A helical glutamate, held by both a serine and an arginine from the starting nanobody's CDR2, marked this site on an ABM domain-containing protein from Spirochaetota. All structures and binding effects described here were computed, not measured.

Target sequence: MYVIIVDIIVKDGFEDRYRDAVMIHARTCLSLEESCLRFDVLQAPGDARRFTLCEAYPDEATFMNVHRKTAHFERYLETTTAWVQSKDARTFTRLYPED

Starting nanobody: QVQLVESGGGLVQAGGSLRLSCAASGLSDGAEFIGWFRQAPGKEREFVAAILSSGRISYADSVKGRFTISRDNSKNTQYLQMNSLKPEDTAVYYCAAFEFDNYRTGRFTIYWGQGTQVTVSS

Co-folded model of the target and the binder:
């Protein structure tokens, strides 16, 4: 199982808008993509601008070629790109829990 | 390093047209254009138009039917044809791209060009 952890820092004043947009995006992914197996949206308790997403897909090819090409992902990118200060990702093979 | 250079801005009367270009250099296999954004004085930067990795084209509602985005992959260039320009279109126009560089930084990096000024007089 392919896991991606994305750390996002938004620009000052966009915290609430980004939170609302990314929560809609996460719900849409889980509702419309059979292959979106996990989508956690986390916010740092001491820094409202800092978010972490934990997403899971069957493999990297599904993430790159299915998830990132959905209309809702593209709308999320269009809506939020101007609000983002930085965005970093790390990718993992999930060893536990087992598939 | 990815660099984006916008060009084609200028002063035009309402109802006129301009064509913006965004030329990219230093694109790696992990880098892609996002599209065009604009920022008017005292306002937030907002989405204008995109051709994304699916090939899907989208426009902000305020520019639909007036603006046309296109690309020439052989030149690593995106274009924004702006017709029927209005004073409300006055802004600095930016193109954006992103890169996922897992080998060097582990980052999704968003790149912005320097911007090109579009001024529409009434």
């Amino acid at each position: 199982m392919y896991v991606i952890i994305v750390d996002i820092i938004v620009k000052d004043g966009f915290e609430d808008r980004y939170r609302d947009a990314v929560m809609i995006h996460a719900r849409t992914c889980l509702s419309l993509e059979e292959s979106c197996l996990r989508f956690d949206v986390l916010q740092a308790p001491g820094d409202a601008r800092r978010f972490t997403l934990c997403e899971a897909y069957p493999d990297e090819a599904t993430f790159m070629n299915v998830h990132r090409k959905t209309a809702h992902f593209e709308r999320y990118l269009e809506t939020t790109t101007a609000w983002v200060q930085s965005k970093d990702a790390r990718t993992f093979t999930r060893l536990y829990p087992e598939d | 390093q990815v660099q984006l250079v916008e060009s084609g801005g200028g002063l035009v009367q309402a109802g006129g047209s301009l064509r913006l270009s965004c030329a990219a250099s230093g694109l790696s296999d992990g880098a892609e254009f996002i599209g065009w954004f604009r920022q008017a004085p005292g306002k937030e930067r907002e989405f204008v138009a995109a051709i994304l990795s699916s090939g899907r084209i989208s426009y902000a509602d305020s520019v639909k039917g007036r603006f046309t985005i296109s690309r020439d992959n052989s030149k690593n260039t995106q274009y924004l044809q702006m017709n029927s320009l209005k004073p409300e279109d006055t802004a600095v126009y930016y193109c954006a791209a992103f890169e996922f560089d897992n080998y060097r930084t582990g980052r999704f990096t968003i790149y912005w060009g320097q911007g090109t000024q579009v001024t529409v007089s009434s």

That glutamate was target Glu74. Nearby, the binder's framework covered target Thr81 and Ala82, while CDR3 reached target Arg68 and the strand from Lys87 to Thr91. Numbering is sequential along each chain, with no antibody scheme. Every mutation was in the binder, and each step built on the best design so far, called the parent.

## Step 1: Phe98Tyr

Swapped into the starting design, Phe98Tyr boosted predicted binding and was kept. In CDR3, phenylalanine had rested against target Arg68. Tyrosine preserved that contact, added a hydrogen bond to the arginine and reached target Leu77. A ring with a polar tip probably suited this partly charged, partly greasy patch.

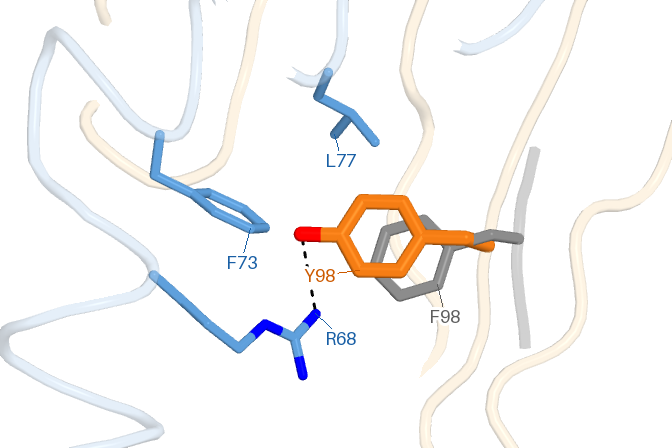
Phe98Tyr, with the old side chain in gray, the new one in orange and target Arg68, Phe73 and Leu77 in blue. These views use one predicted model apiece and draw its polar contacts as dashes; a bond that most other predictions lack is treated as absent in the text.

## Step 2: Phe108Trp

Modelled binding after Phe108Trp moved downward, so the parent stayed. The larger CDR3 ring still met target Lys87 and also touched Ile4 and Ala89. However, binder Phe100 lost target Ile4 and Phe63, and binder Asn102 lost target Glu60. In this background, the indole may have gained room at its neighbours' expense.

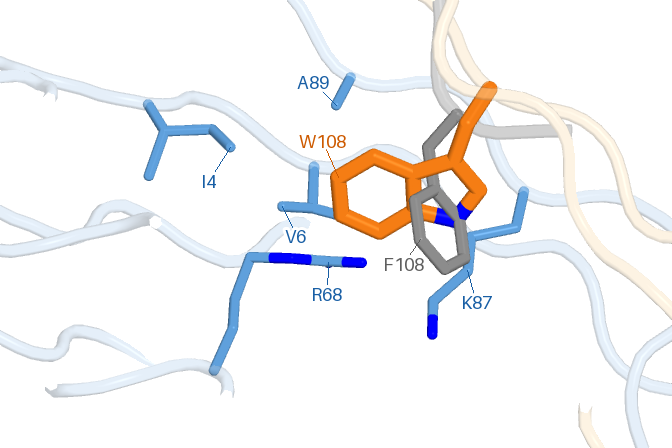
Phe108Trp beside target Ile4, Lys87 and Ala89.

## Step 3: Leu52Tyr and Thr109Arg

Predicted affinity with Leu52Tyr and Thr109Arg was improved, and both were carried forward. In CDR2, leucine had only leaned on target Glu74 and Glu78, whereas tyrosine hydrogen-bonded to Glu78 and the Glu74 backbone. In CDR3, a threonine that grazed target Lys87 became an arginine salt-bridged to target Asp88. Both gave acidic residues a polar partner, although binder Ser54 and Tyr98 rearranged their hydrogen bonds, and neither mutation was tested alone.

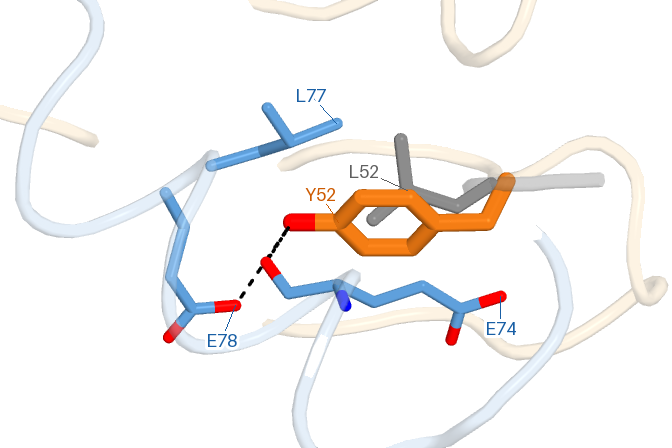
Leu52Tyr beside target Glu74, Leu77 and Glu78.

## Step 4: Phe100Tyr

Added to the parent, Phe100Tyr strengthened computed binding and was retained. This CDR3 ring kept target Phe63, Met64 and Arg68, met Thr91 and hydrogen-bonded to target Tyr2. The hydroxyl plausibly added a bond while preserving the ring's fit, outweighing contacts lost by binder Tyr98 and Phe108.

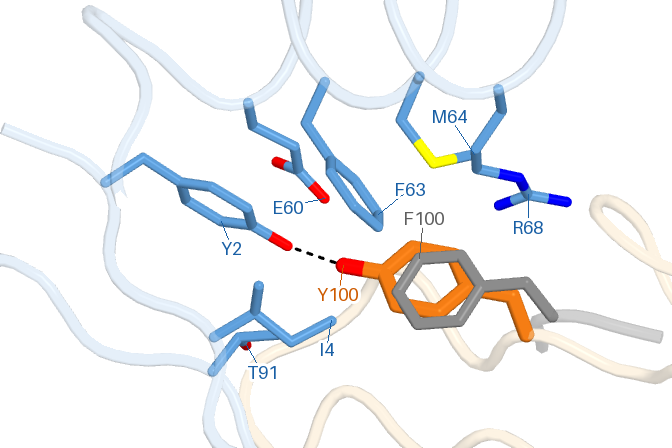
Phe100Tyr among target Tyr2, Phe63, Met64, Arg68 and Thr91.

## Step 5: Tyr98Arg

After Tyr98Arg, modelled binding fell far below the parent's, and the mutation was dropped. Tyrosine had hydrogen-bonded to target Arg68 and lain against Leu77. Arginine did neither and put a positive charge beside Arg68, while binder Ser54 lost its bond to target Glu74. Repulsion and lost packing were the likely causes.

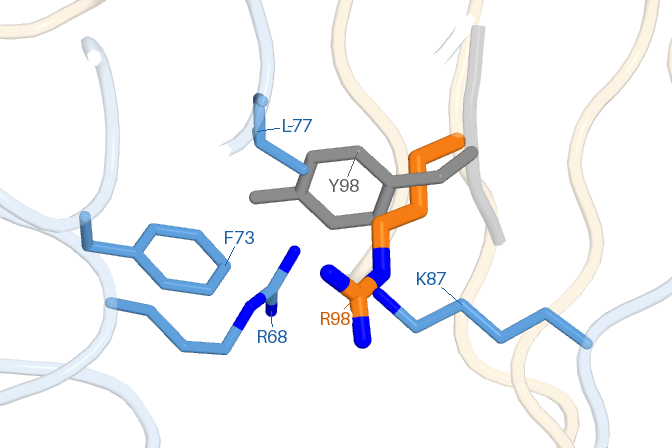
Tyr98Arg near target Arg68, Phe73, Leu77 and Lys87.

## Step 6: Ser53Phe, Glu99Ala and Phe108Trp

Expected affinity with Ser53Phe, Glu99Ala and Phe108Trp was improved, making this the new parent. In CDR2, Phe53 covered target Arg68 and Lys69, where serine had only brushed Lys69. Trp108 traded target Lys87 for Arg68 and formed a backbone hydrogen bond with target Ala89. Binder position 99 had no stable contact before or after, while binder Glu32 gained target Phe73 and Leu77 but approached the like charge of Glu74. Since Phe108Trp alone had hurt in step 2, either its changed surroundings suited it better or the other mutations outweighed its cost.

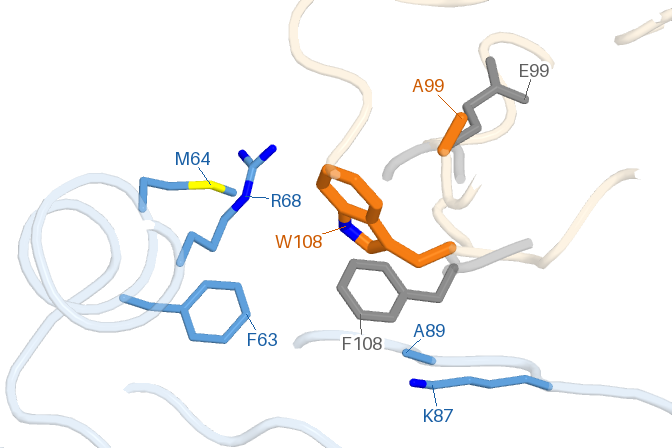
Phe108Trp and Glu99Ala with target Met64, Arg68, Lys87 and Ala89.

## Step 7: Ala31Asp, Phe33Asn, Arg56Tyr and Tyr98Thr

Together, Ala31Asp, Phe33Asn, Arg56Tyr and Tyr98Thr severely impaired predicted binding and were discarded. The complex could not be modelled reliably, so its contacts were unknown. The set put an acid into CDR1, removed rings that had covered target Leu77 and took away the arginine paired with target Glu74. Any of these could have contributed.

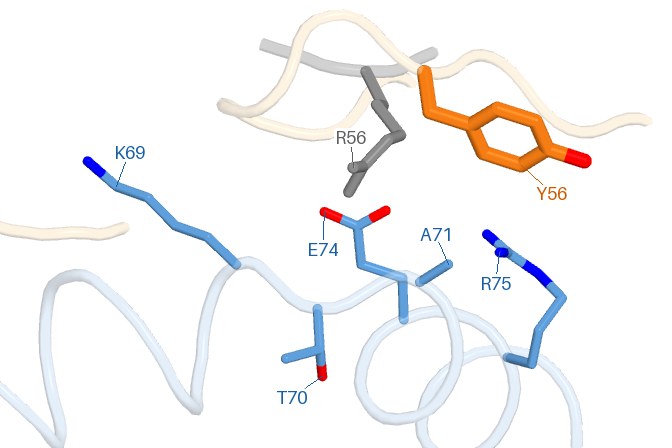
Arg56Tyr with target Lys69, Ala71 and Glu74.

## Step 8: Tyr52Lys, Arg56His, Ser58Arg and Arg109Asp

Computed binding after Tyr52Lys, Arg56His, Ser58Arg and Arg109Asp moved sharply downward, and the parent stood. Lys52 and Arg58 formed salt bridges with target Glu78, but Arg58 also sat near the like charge of target Arg75. His56 and Asp109 gave up the bridges to target Glu74 and Asp88, and CDR1 lost hydrophobic contacts. New ion pairs at Glu78 apparently could not repay those losses.

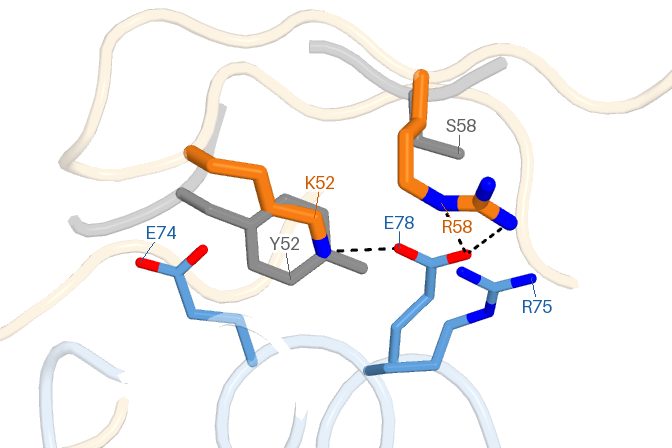
Tyr52Lys and Ser58Arg near target Glu74, Arg75 and Glu78, with the old binder laid onto the new pose.

## Step 9: Ser28Thr, Ala31Asp and Phe33Met

Predicted affinity with Ser28Thr, Ala31Asp and Phe33Met, all in CDR1, was badly compromised, and none was kept. Positions 28 and 31 made little or no contact in either form, while Met33 lost phenylalanine's hold on target Leu77 and Thr81. The binder shifted, bringing its Phe47 onto target Thr81 in place of its Phe37. This step alone could not identify the mutation responsible.

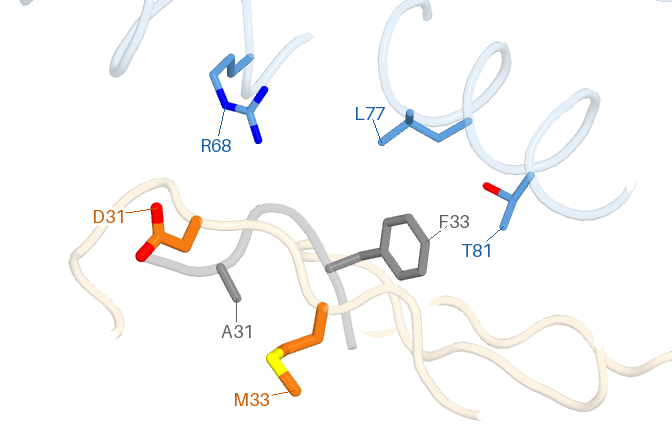
Phe33Met and Ala31Asp with target Arg68, Leu77 and Thr81.

## Step 10: Tyr52Ile, Phe53His, Ser54Asp and Arg56Thr

Placed in the parent's CDR2, Tyr52Ile, Phe53His, Ser54Asp and Arg56Thr greatly weakened modelled binding and were rejected. Ile52 still touched target Glu74 and His53 still touched target Lys69, but the loop's hydrogen bonds and salt bridge to Glu74 vanished. CDR1 also lost target Phe73 and Leu77. Stripping the glutamate of its partners while adding an acid nearby probably cost more than the scattered new packing returned.

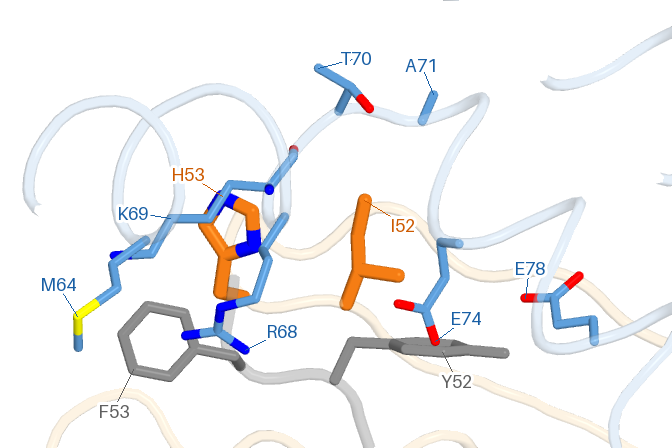
Tyr52Ile and Phe53His beside target Arg68, Lys69, Glu74 and Glu78.

## Step 11: Ala31Asp

With Ala31Asp alone, predicted binding dropped steeply, so alanine stayed. Both side chains merely skimmed target Arg68, yet the binder shifted much as in step 9, and its Glu32 left target Phe73 and Leu77. Direct contacts did not explain this; an acid next to Glu32 may have disturbed CDR1. This mutation could have been enough to account for steps 7 and 9.

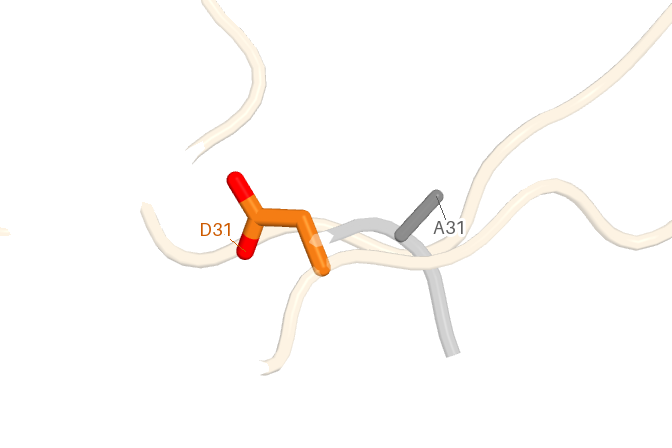
Ala31Asp, with no target residue close enough to be drawn.

## Step 12: Phe33Lys, Tyr98Ile and Arg107Leu

Computed affinity with Phe33Lys, Tyr98Ile and Arg107Leu was compromised, leaving the parent in place. Lys33 abandoned target Leu77 and Thr81, and Ile98 kept Leu77 but lost target Lys87. In CDR3, Leu107 removed a like charge beside target Arg90 but forfeited a salt bridge to target Asp88. Lost packing and lost pairing were both plausible causes.

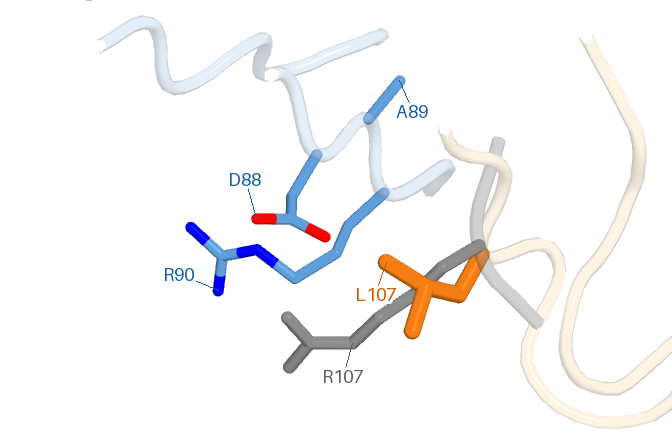
Arg107Leu beside target Asp88, Ala89 and Arg90.

## Step 13: Ile110Leu

Swapped into CDR3, Ile110Leu left predicted binding about the same and was not adopted. Both isomers fitted against target Thr81, Val84 and Lys87. Leucine added a backbone hydrogen bond with Lys87, perhaps offset by contacts lost at binder Tyr52, Tyr98 and Arg107.

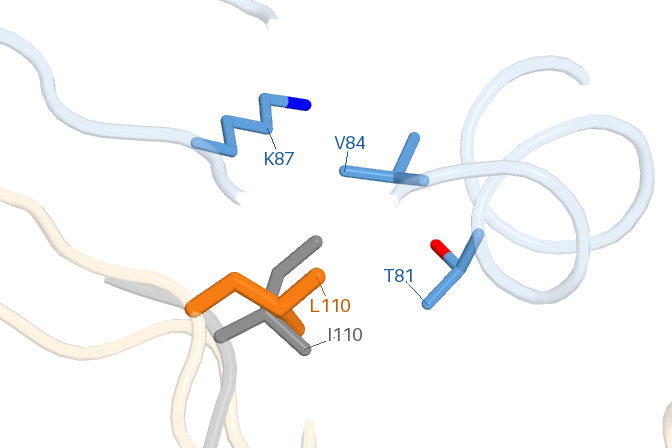
Ile110Leu against target Thr81, Val84 and Lys87.

## Step 14: Ala31Tyr and Ser54Pro

Modelled binding after Ala31Tyr and Ser54Pro moved neither clearly up nor down, and the parent remained. Tyr31, like alanine, hardly reached target Arg68. Pro54 lost serine's contacts with target Lys69 and Glu74, and binder Phe53 disengaged, but gains at binder Tyr52, Ser58 and Trp112 may have compensated. Tolerance of tyrosine suggested that aspartate's problem at position 31 was charge rather than size.

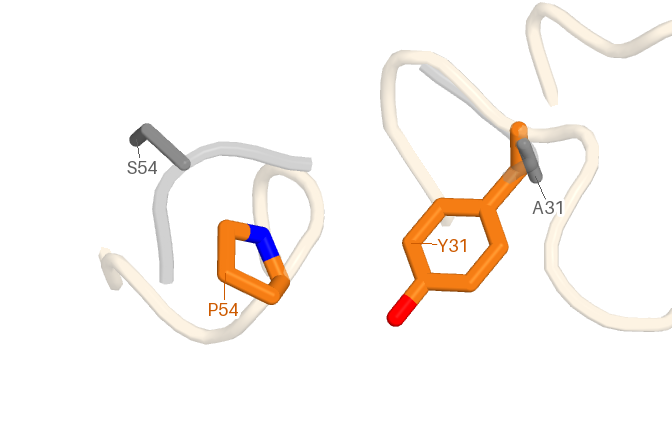
Ser54Pro and Ala31Tyr, with the old binder laid onto the new pose and no target residue near enough to draw.

## Step 15: Glu32Val, Phe33Met, Tyr52His and Arg104Gly

Predicted affinity with Glu32Val, Phe33Met, Tyr52His and Arg104Gly was improved, and all were kept. Val32 stayed on target Arg68 and Phe73, giving up Leu77 and a salt bridge to Arg68 but removing a negative charge near target Glu74. Met33 held target Leu77 and Thr81 as phenylalanine had, so methionine could fit here despite step 9. His52 hydrogen-bonded to target Glu78 instead of the Glu74 backbone, and CDR3 position 104 remained without stable contact. Relief of repulsion may have helped, but no mutation was isolated.

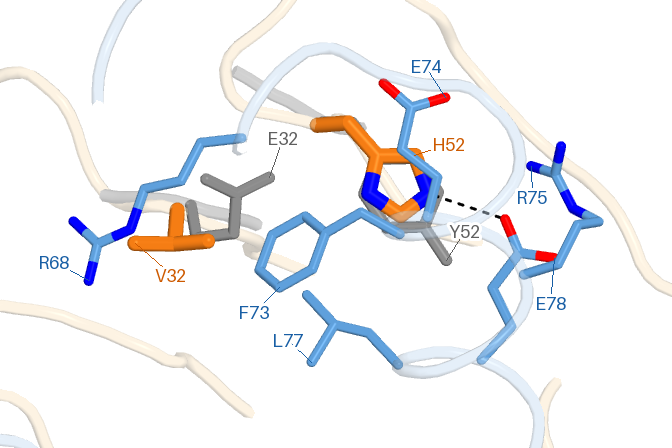
Glu32Val and Tyr52His with target Arg68, Phe73, Glu74 and Glu78.

## Step 16: Val32Tyr, His52Tyr, Asn102Tyr and Ile110Leu

Introduced together, Val32Tyr, His52Tyr, Asn102Tyr and Ile110Leu impaired computed binding and were set aside. Tyr32 lost target Phe73, Tyr52 kept the hydrogen bond to target Glu78 but not the packing, and position 102 had no lasting contact either way. Leu110 exchanged packing for a backbone bond at target Lys87. Further losses at binder Ser58, Tyr98 and Trp112 suggested a generally looser fit.

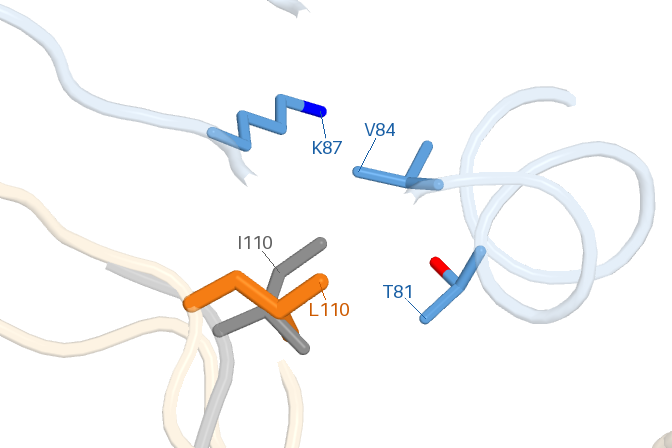
Ile110Leu beside target Thr81, Val84 and Lys87.

## Step 17: Arg56Leu

After Arg56Leu, modelled binding moved downward, and arginine was retained. Leucine touched target Glu74 but could replace neither the salt bridge to it nor the hydrogen bond to the target Lys69 backbone. This single mutation suggested that polar bonding mattered at this CDR2 position.

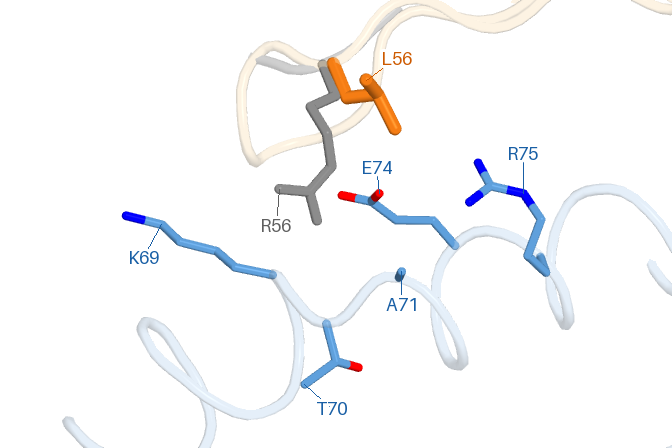
Arg56Leu near target Lys69, Ala71 and Glu74.

## What this target wants

The best design came from step 15 and was predicted to bind far better than the start, with a confidently modelled interface. It carried Glu32Val, Phe33Met, Leu52His, Ser53Phe, Phe98Tyr, Glu99Ala, Phe100Tyr, Arg104Gly, Phe108Trp and Thr109Arg.

Final nanobody: QVQLVESGGGLVQAGGSLRLSCAASGLSDGAVMIGWFRQAPGKEREFVAAIHFSGRISYADSVKGRFTISRDNSKNTQYLQMNSLKPEDTAVYYCAAYAYDNYGTGRWRIYWGQGTQVTVSS

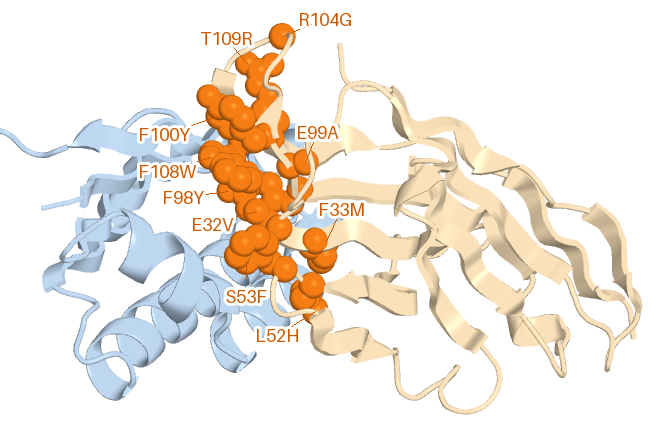
The whole final complex, with the target in pale blue, the binder in pale orange and side chains that differ from the start as orange spheres.

The predictions favored hydrogen-bond donors and positive charges opposite the target's acids. Binder Arg56 and Ser54 served target Glu74, binder Ser58 and histidine or tyrosine at position 52 served target Glu78, and binder Arg109, with Arg107 alongside, served target Asp88.

Elsewhere they favored hydrophobic cover: binder Val32 and Met33 over target Phe73, Leu77 and Thr81, and binder Phe37, Ile110 and Trp112 over target Thr81, Ala82 and Val84. Binder Phe53 lay on target Lys69, and binder Trp108 on target Met64, Arg68 and Ala89. Tyrosines at binder positions 98 and 100 were the only gains shown individually, although Tyr100 had no stable contact in the final model.

The predictions disfavored arginine at binder position 98 beside target Arg68, aspartate at binder position 31 despite its scant contact, and losing binder Arg56. Preferences drawn from grouped mutations were less certain, since Trp108 and Met33 each appeared in both a predicted loss and a predicted gain.